Supplementary Note: Sequence Variants of a Minibinder Modelled on an Iron-Containing Alcohol Dehydrogenase

A tyrosine on a helix is the most distinctive feature of this site: its broad aromatic ring faces the binder, with greasy side chains and an acidic residue nearby. The target is a bacterial iron-containing alcohol dehydrogenase, a member of a family of metal-dependent enzymes that interconvert alcohols and carbonyl compounds. The chain shown may be only one domain of it.

Target sequence: MLPAAVIYDAELTLSLPVGLSVASGLNGLAHCVDGMWAPRADPINQALGAEGIRALARGLPLIAGDPSGIEGRELALYGAYLSAVAFASAGSGLHHKICHVLGGTYELPHAETHATVLPYVLAFNAPAAPEAAGRIAHALGSDSGTAEAAVAALDELRVRLHAPTALRDYGLTEADLPGAVERVLAVVPPSNPRPVTGNNLTALLRAALTGAAPATQLEEI

The binder is a 63-residue minibinder.

Starting design: GYRPKVVRYIIDGEVHEREYLIPDDEPVSVEELEREAEALIREGAVLVSIRYRSRLYFFRPRR

Predicted starting complex, target first:
């Protein structure tokens, strides 16, 4: 028995502002990336997530460069659907736990928080998750499957899309970091491929706070 | 003329994509799209996406 179809009309999304479309799409991208190390990650939801990354990485620049074109909108809807299915299946990883704390306790805006935090979590986890790093890098269009390639490919995409860069732009402060670290440590999933400590999480959050290069997080296991 | 139907599906972690050109005077019904998706699901697809006439259809196996 075939489940009921889900139907979207891409023409209806043409009226969405480019900024909203890009922010929503980057949030979908974050779901796909974080799903690679989420508690219920499995080969099926990782494949769905990888295809979601591929679709969003192609679709979002098309929307930004040709807002009236339908092709980018179709790819973004396809990728958004895949991201939602992958997220529902895999659950929440470190990225979502950080963003939940920042949005809940510090009231940071949802889409901008996800877009800003994602590259730092990727740089943090990718060296400890080489298979996930490879899936992410290849899905983003890199010929190389290294942690460095994944981080670089995401950075290139985010620069092209003018993504948010620093949490301080949205109200987080240095003084907030100790409390944020404490709250996130309490909820880090055991499945996270890199051990999370007060020190390395502080470094991650400080880099996200200031917009420091995400690559600085690659150096540790 | 013609318009494309693009079918994407995921079997064994691999993405497959097929494009069919459909005559404008012989459009494919939703029931036919459902039958096509059902066949792919029986072959092991965990997701089928069909783009046709500016709509996106998504089909998944029952849980």
């Amino acid at each position: 028995m075939l489940p009921a179809a889900v139907i979207y009309d891409a023409e209806l999304t043409l009226s969405l502002p480019v900024g909203l479309s890009v922010a929503s799409g980057l949030n979908g991208l974050a779901h796909c990336v974080d799903g690679m190390w989420a508690p219920r990650a499995d080969p099926i939801n990782q494949a769905l997530g990888a295809e979601g990354i591929r679709a969003l990485a192609r679709g979002l620049p098309l929307i930004a460069g040709d807002p009236s074109g339908i092709e980018g909108r179709e790819l973004a809807l396809y990728g958004a659907y895949l991201s939602a299915v992958a997220f529902a299946s895999a659950g929440s990883g470190l990225h979502h736990k950080i963003c939940h704390v920042l949005g809940g306790t510090y009231e940071l805006p949802h889409a901008e928080t996800h877009a800003t935090v994602l590259p730092y979590v990727l740089a943090f986890n990718a060296p400890a998750a080489p298979e996930a790093a490879g899936r992410i890098a290849h899905a983003l269009g890199s010929d190389s499957g290294t942690a460095e390639a994944a981080v670089a490919a995401l950075d290139e995409l985010r620069v092209r899309l003018h993504a948010p860069t620093a949490l301080r732009d949205y109200g987080l402060t240095e003084a907030d970091l100790p409390g944020a670290v404490e709250r996130v440590l309490a909820v880090v999933p055991p499945s996270n491929p890199r051990p999370v400590t007060g020190n390395n999480l502080t470094a991650l959050l400080r880099a996200a706070l200031t917009g420091a290069a995400p690559a600085t997080q690659l150096e540790e296991i | 003329g013609y318009r494309p139907k693009v079918v994407r599906y995921i079997i064994d972690g691999e993405v497959h994509e097929r494009e069919y050109l459909i005559p404008d005077d012989e459009p494919v019904s939703v029931e036919e799209l459902e039958r096509e998706a059902e066949a792919l699901i029986r072959e092991g697809a965990v997701l089928v996406s069909i783009r046709y006439r500016s709509r996106l259809y998504f089909f998944r196996p029952r849980r």

The tyrosine is target Tyr78. Around it lie target Leu77, Tyr81, Leu82 and Glu74, and beside them runs a short target strand, Val6 to Asp9. In the starting design, the binder's last strand pairs with this strand: the backbones of binder Leu56 and Phe58 hydrogen-bond with those of target Tyr8 and Val6. Binder Phe58 also rests on target Tyr78 and Tyr81, while binder Arg51 forms a salt bridge with target Glu74. A second patch, target Pro43, Ile44, Ala47 and Leu48, faces the binder's first strands and the loop between them.

Structures and binding effects alike are computed here, not measured. Whether any of these designs binds in reality is unknown. Each variant is compared with the running best, which at first is the starting design.

Variant 1. The mutation is valine in place of Gly13, in the loop between the binder's first two strands. It is predicted to be helpful, and it becomes the running best. Glycine has no side chain and only grazes target Ala47; Val13 lies against target Pro43, Ile44 and Ala47. The likely reason is that a small apolar side chain suits this apolar patch. Elsewhere, binder Ser54 gains a hydrogen bond to target Asp9, while binder Ile10 loses its contact with target Glu51.

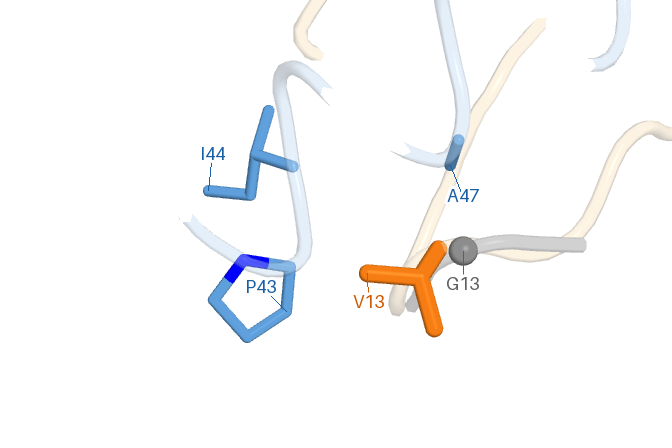
Close-up of valine in place of Gly13, with the old side chain in gray, the new one in orange and target Pro43, Ile44 and Ala47 in blue. In every panel, a dashed line is a polar contact in that particular model; the text goes by what most predictions agree on, which may be fewer bonds.

Variant 2. Valine in place of Arg60, in the loop after the binder's last strand, is predicted to weaken binding severely, so the running best stays as it was. Arg60 reaches target Val85, and its backbone hydrogen-bonds with that of target Ala4. Val60 keeps the backbone bond but loses the contact with Val85. Valine is shorter and uncharged, and this lost reach may be part of the cost.

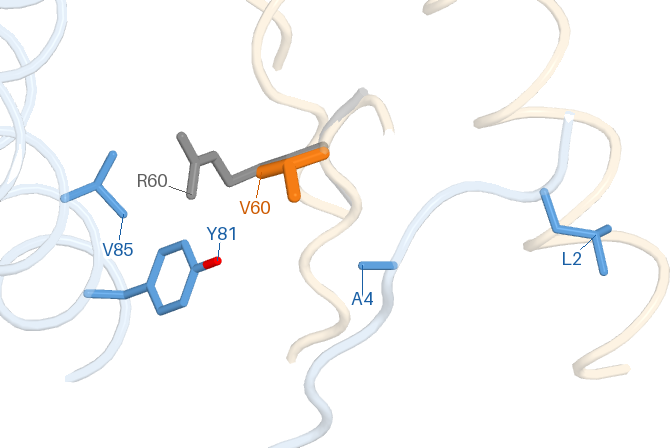
Close-up of valine in place of Arg60, with target Leu2, Ala4, Tyr81 and Val85.

Variant 3. Two mutations come together: isoleucine in place of Val13 and tryptophan in place of Phe58, in the middle of the last strand. Computed binding goes down sharply, and the pair is dropped. Before the change, Val13 rests on target Pro43, Ile44 and Ala47, while Phe58 sits among target Val6, Tyr8, Tyr78 and Tyr81. Afterwards the model cannot place the binder reliably, so no new contacts can be read. Both side chains grow, and extra bulk may be the problem, but the pair does not show at which position.

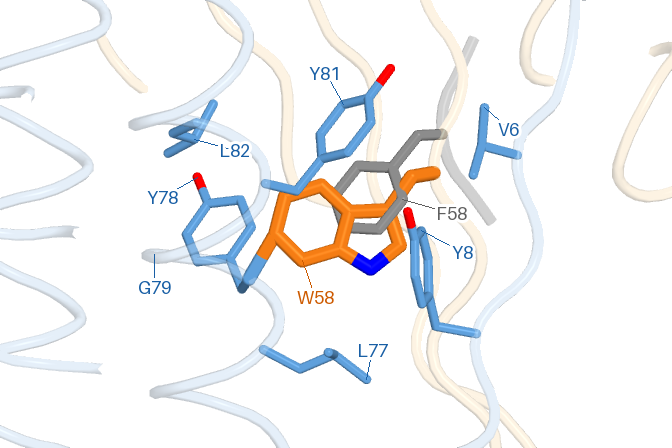
Close-up of tryptophan in place of Phe58, with target Val6, Tyr8, Leu77, Tyr78, Gly79, Tyr81 and Leu82.

Variant 4. Asparagine in place of Val15, on the second strand, is joined by phenylalanine in place of Leu56, on the last. The pair is predicted to be harmless, with binding about level, and is not carried forward. Asn15 still lies against target Glu51, as Val15 does. Phe56 keeps its backbone bond with target Tyr8 and its contacts with target Glu74, Leu77 and Tyr78. Nearby, binder Phe58 gains target Leu77 and binder Arg55 loses target Ile7. The preserved contacts probably explain the level result.

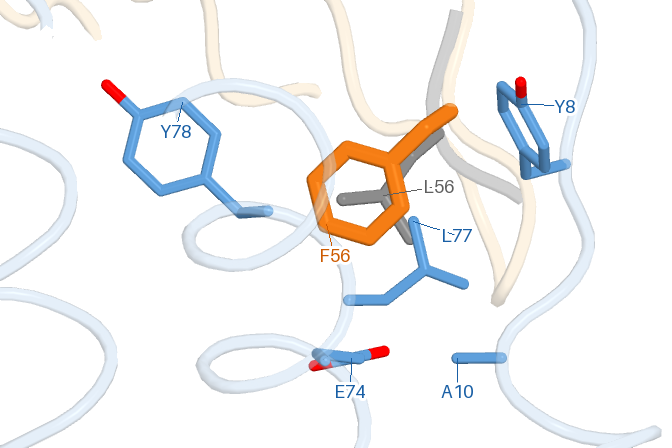
Close-up of phenylalanine in place of Leu56, with target Tyr8, Ala10, Glu74, Leu77 and Tyr78.

Variant 5. Histidine in place of Arg53, in the loop leading into the last strand, is predicted to destabilize the complex badly; the running best is unchanged. Arg53 has no lasting contact with the target, whereas His53 skims target Glu74. Binder Val13 loses its touch on target Ala47. These small shifts do not explain so large a loss, and the cause stays open.

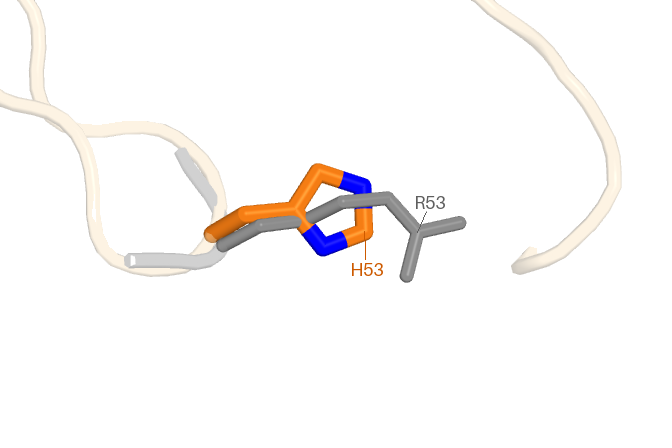
Close-up of histidine in place of Arg53, where no target residue is close enough to be drawn.

Variant 6. Leucine in place of Ser49, on the third strand, is predicted to be harmful, and the running best stands. Both side chains rest on target Tyr78, so the contacts alone do not account for the drop. Leucine is larger than serine and lacks its hydroxyl; either difference could matter beside the tyrosine.

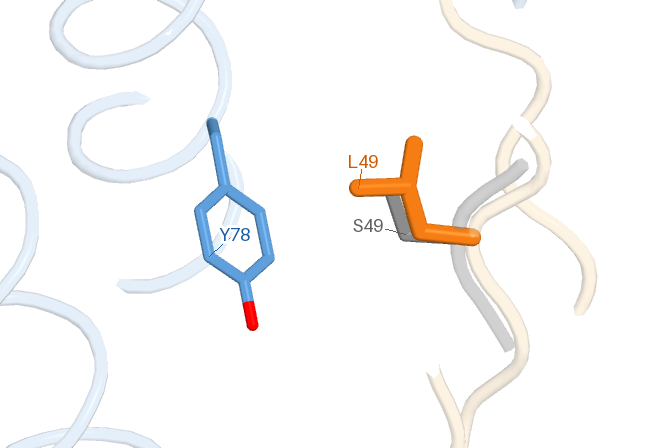
Close-up of leucine in place of Ser49, with target Tyr78.

Variant 7. Lysine in place of Arg51, also on the third strand, is predicted to strengthen binding and becomes the new running best. The positive charge is kept, and so are the contact and the salt bridge with target Glu74. This fits a need for positive charge opposite an acidic residue, but the unchanged contacts do not show why lysine does better than arginine.

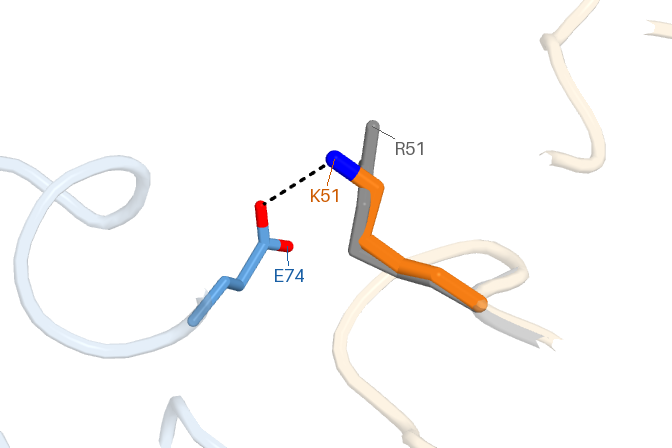
Close-up of lysine in place of Arg51, with target Glu74.

Variant 8. Lysine in place of Ile11, on the first strand, is combined with leucine in place of Val30, on the binder's helix. Together they are predicted to stabilize the complex further, and both are carried forward. Neither Ile11 nor Lys11 has a lasting contact with the target. Val30 brushes target Ile7, while Leu30 brushes target Ala5 instead. Such faint contacts do not explain the gain, and it cannot be assigned to either mutation.

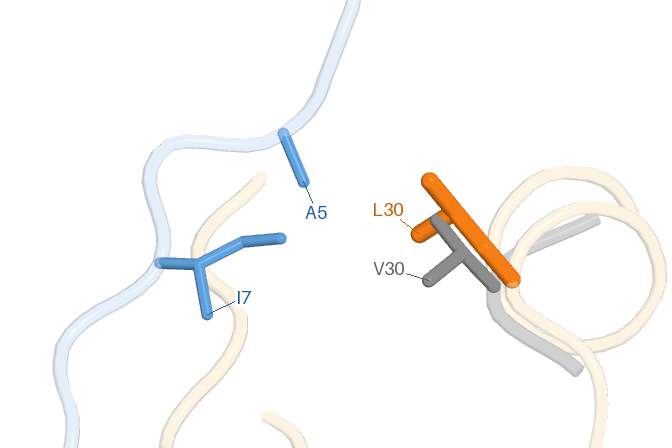
Close-up of leucine in place of Val30, with target Ala5 and Ile7.

Variant 9. Leucine in place of Glu38, on the same helix, leaves computed binding essentially where it was, and the running best is kept. Glu38 lies against target Leu2; Leu38 touches it only lightly. Losing the acid and gaining an apolar side chain makes little difference, which suggests that this position at the rim is undemanding.

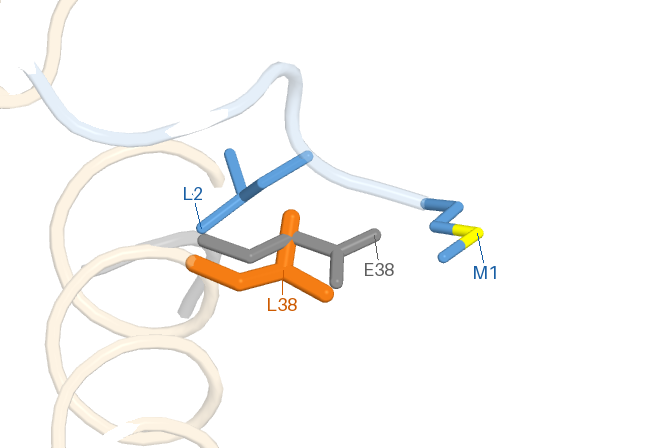
Close-up of leucine in place of Glu38, with target Met1 and Leu2.

Variant 10. With tyrosine in place of Arg8, on the first strand, computed binding goes down, and the mutation is not kept. Tyr8 of the binder still rests on target Tyr78, as Arg8 does, so that contact survives. What disappears is the hydrogen bond from binder Ser54 to target Asp9. The loss of arginine's positive charge may also contribute, though the contacts do not prove it.

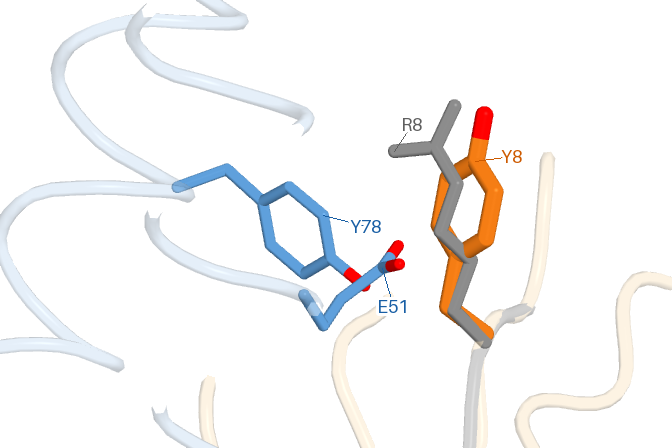
Close-up of tyrosine in place of Arg8, with target Glu51 and Tyr78.

Variant 11. Tyrosine in place of Phe58 adds a single hydroxyl in the middle of the last strand. It is predicted to be very harmful, and Phe58 stays. The backbone bond with target Val6 persists, as do the contacts with target Tyr8, Tyr78 and Tyr81. The new side chain even hydrogen-bonds to the backbone of target Leu77 and Tyr78. Yet binder Ser54 loses its bond to target Asp9, binder Arg60 its contact with target Tyr81, and binder Arg62 its contact with target Pro3. A polar group in this largely apolar, aromatic setting probably costs more than its new bonds return.

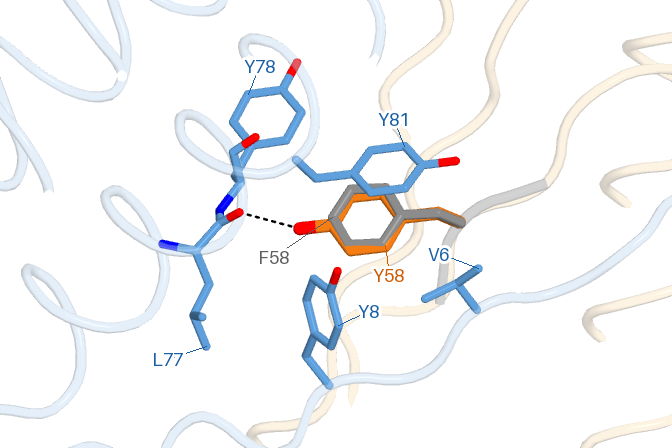
Close-up of tyrosine in place of Phe58, with target Val6, Tyr8, Leu77, Tyr78 and Tyr81.

Variant 12. Lysine in place of Tyr57, the neighbour on the same strand, is predicted to weaken binding greatly, and the running best holds. Tyr57 lies against target Ile7. With Lys57 the model finds no dependable placement, so its contacts cannot be described. A charged, flexible chain is a poor substitute for an aromatic ring against isoleucine, which is a plausible reason for the loss.

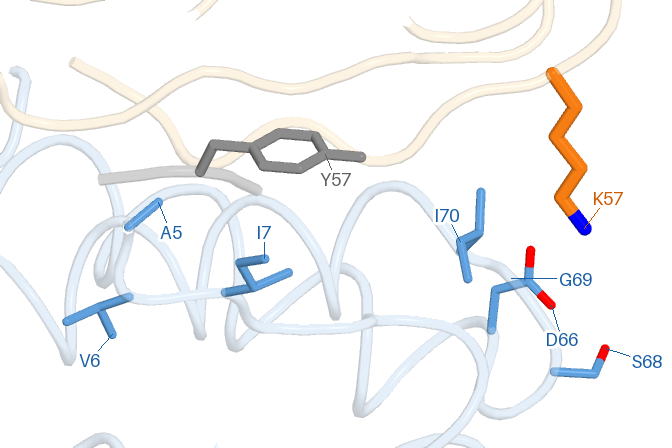
Close-up of lysine in place of Tyr57, laid onto the earlier design's pose, with target Ala5, Val6, Ile7, Asp66, Ser68, Gly69 and Ile70.

Variant 13. Phenylalanine in place of Val13 is paired with arginine in place of Leu56. The pair is predicted to be severely destabilizing and is discarded. Val13 rests on target Pro43 and Ile44, and Leu56 on target Glu74, Leu77 and Tyr78. Once both are changed, the binder's placement is no longer reliable. Arginine brings charge to a partly apolar contact, and phenylalanine brings bulk to the loop; either could be at fault, and the pair does not separate them.

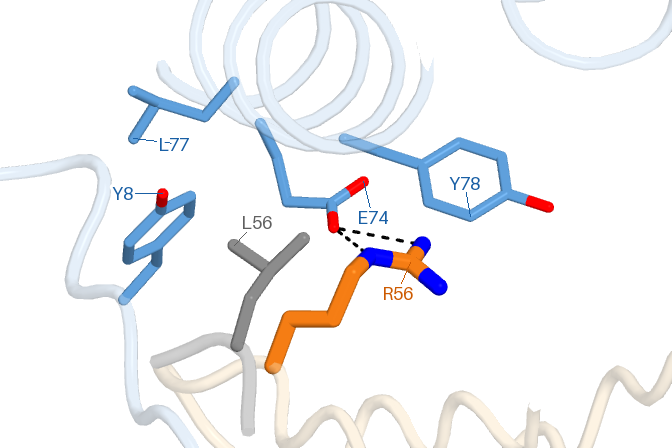
Close-up of arginine in place of Leu56, with target Tyr8, Glu74, Leu77 and Tyr78.

Variant 14. Leucine in place of Phe59, near the end of the last strand, is predicted to be strongly harmful, leaving the running best in place. Phe59 rests on target Ala5, but Leu59 lies against target Tyr8, and the whole binder shifts. Contacts fade elsewhere: binder Leu47 with target Leu82, Lys51 with Glu74, and Arg60 with Tyr81. Leucine is smaller and not aromatic, so it may fail to hold the strand in its original position.

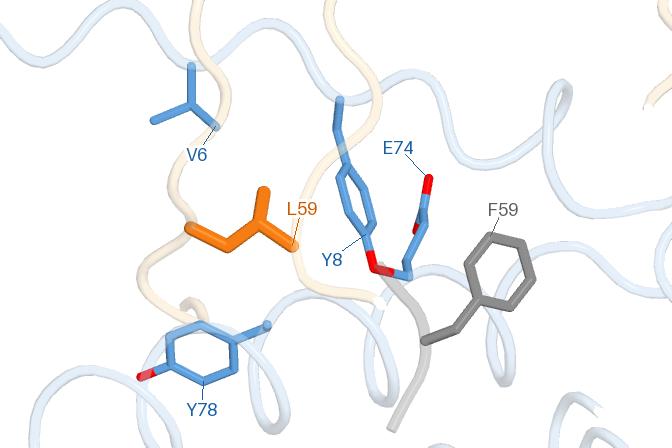
Close-up of leucine in place of Phe59, with the old binder laid onto the new pose and target Val6, Tyr8, Glu74 and Tyr78.

Variant 15. Tryptophan in place of Ile10, on the first strand, comes with isoleucine in place of Leu30, on the helix. Computed binding falls steeply, and neither mutation is kept. Ile10 rests on target Leu48; Trp10 also reaches target Glu51, Tyr78 and Leu82. Meanwhile binder Val15 loses target Glu51, Val46 loses Ile44, and Leu47 loses Leu82. Ile30 merely brushes target Ile7. The large tryptophan may displace its neighbours, although the helix mutation cannot be excluded as a contributor.

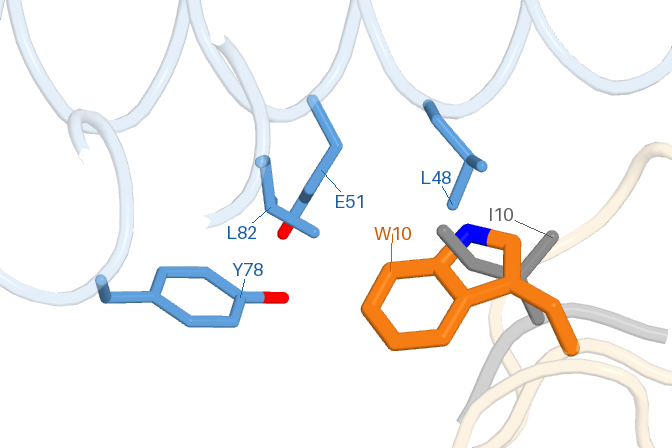
Close-up of tryptophan in place of Ile10, with target Leu48, Glu51, Tyr78 and Leu82.

The overall best is therefore the design from variant 8, carrying Val13, Lys51, Lys11 and Leu30. It is predicted to bind far better than the starting design, and its modelled interface is confident.

Final design: GYRPKVVRYIKDVEVHEREYLIPDDEPVSLEELEREAEALIREGAVLVSIKYRSRLYFFRPRR

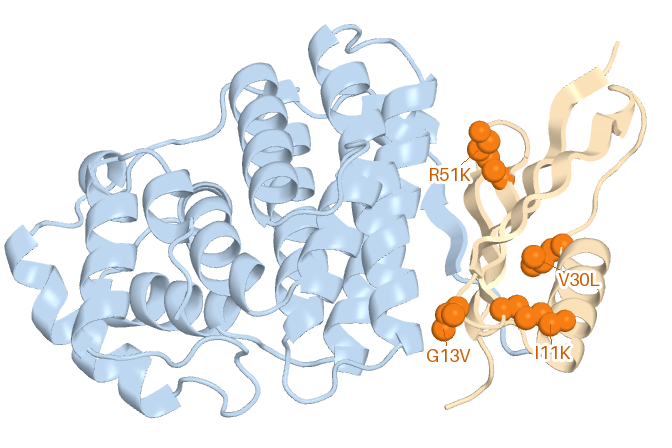
The whole final complex, with the target in pale blue, the binder in pale orange and the side chains that differ from the start as orange spheres.

What this target wants from a binder, as far as the predictions favor, is first a well-seated last strand. Binder residues 54 to 59 run along target Val6 to Ala10, and backbone pairing there needs the right side chains around it. Phenylalanine is favored at 58, where even one added hydroxyl is costly, and at 59, where leucine is a poor replacement. Tyrosine is favored over lysine at 57. Position 56 appears to accept leucine or phenylalanine; arginine is doubtful, having been tried only alongside another mutation.

Around that strand, the predictions favor positive charge at 51, facing target Glu74, with lysine ahead of arginine. Arginine is preferred to tyrosine at 8, to valine at 60 and to histidine at 53, though the last preference has no explanation in the contacts. Serine suits position 49, beside target Tyr78, better than leucine.

On the second patch, a small apolar valine at 13 is favored over glycine. Larger side chains there, and tryptophan at 10, appear only in pairs that fail, so caution is wiser than a firm rule. Lysine at 11 and leucine at 30 are supported as a pair, not singly. Positions 15 and 38 look tolerant, the former judged only from a paired change. Above all, the predictions advise against putting polarity or charge into the aromatic core of the last strand, and against judging a mutation by its own new contacts while its neighbours lose theirs.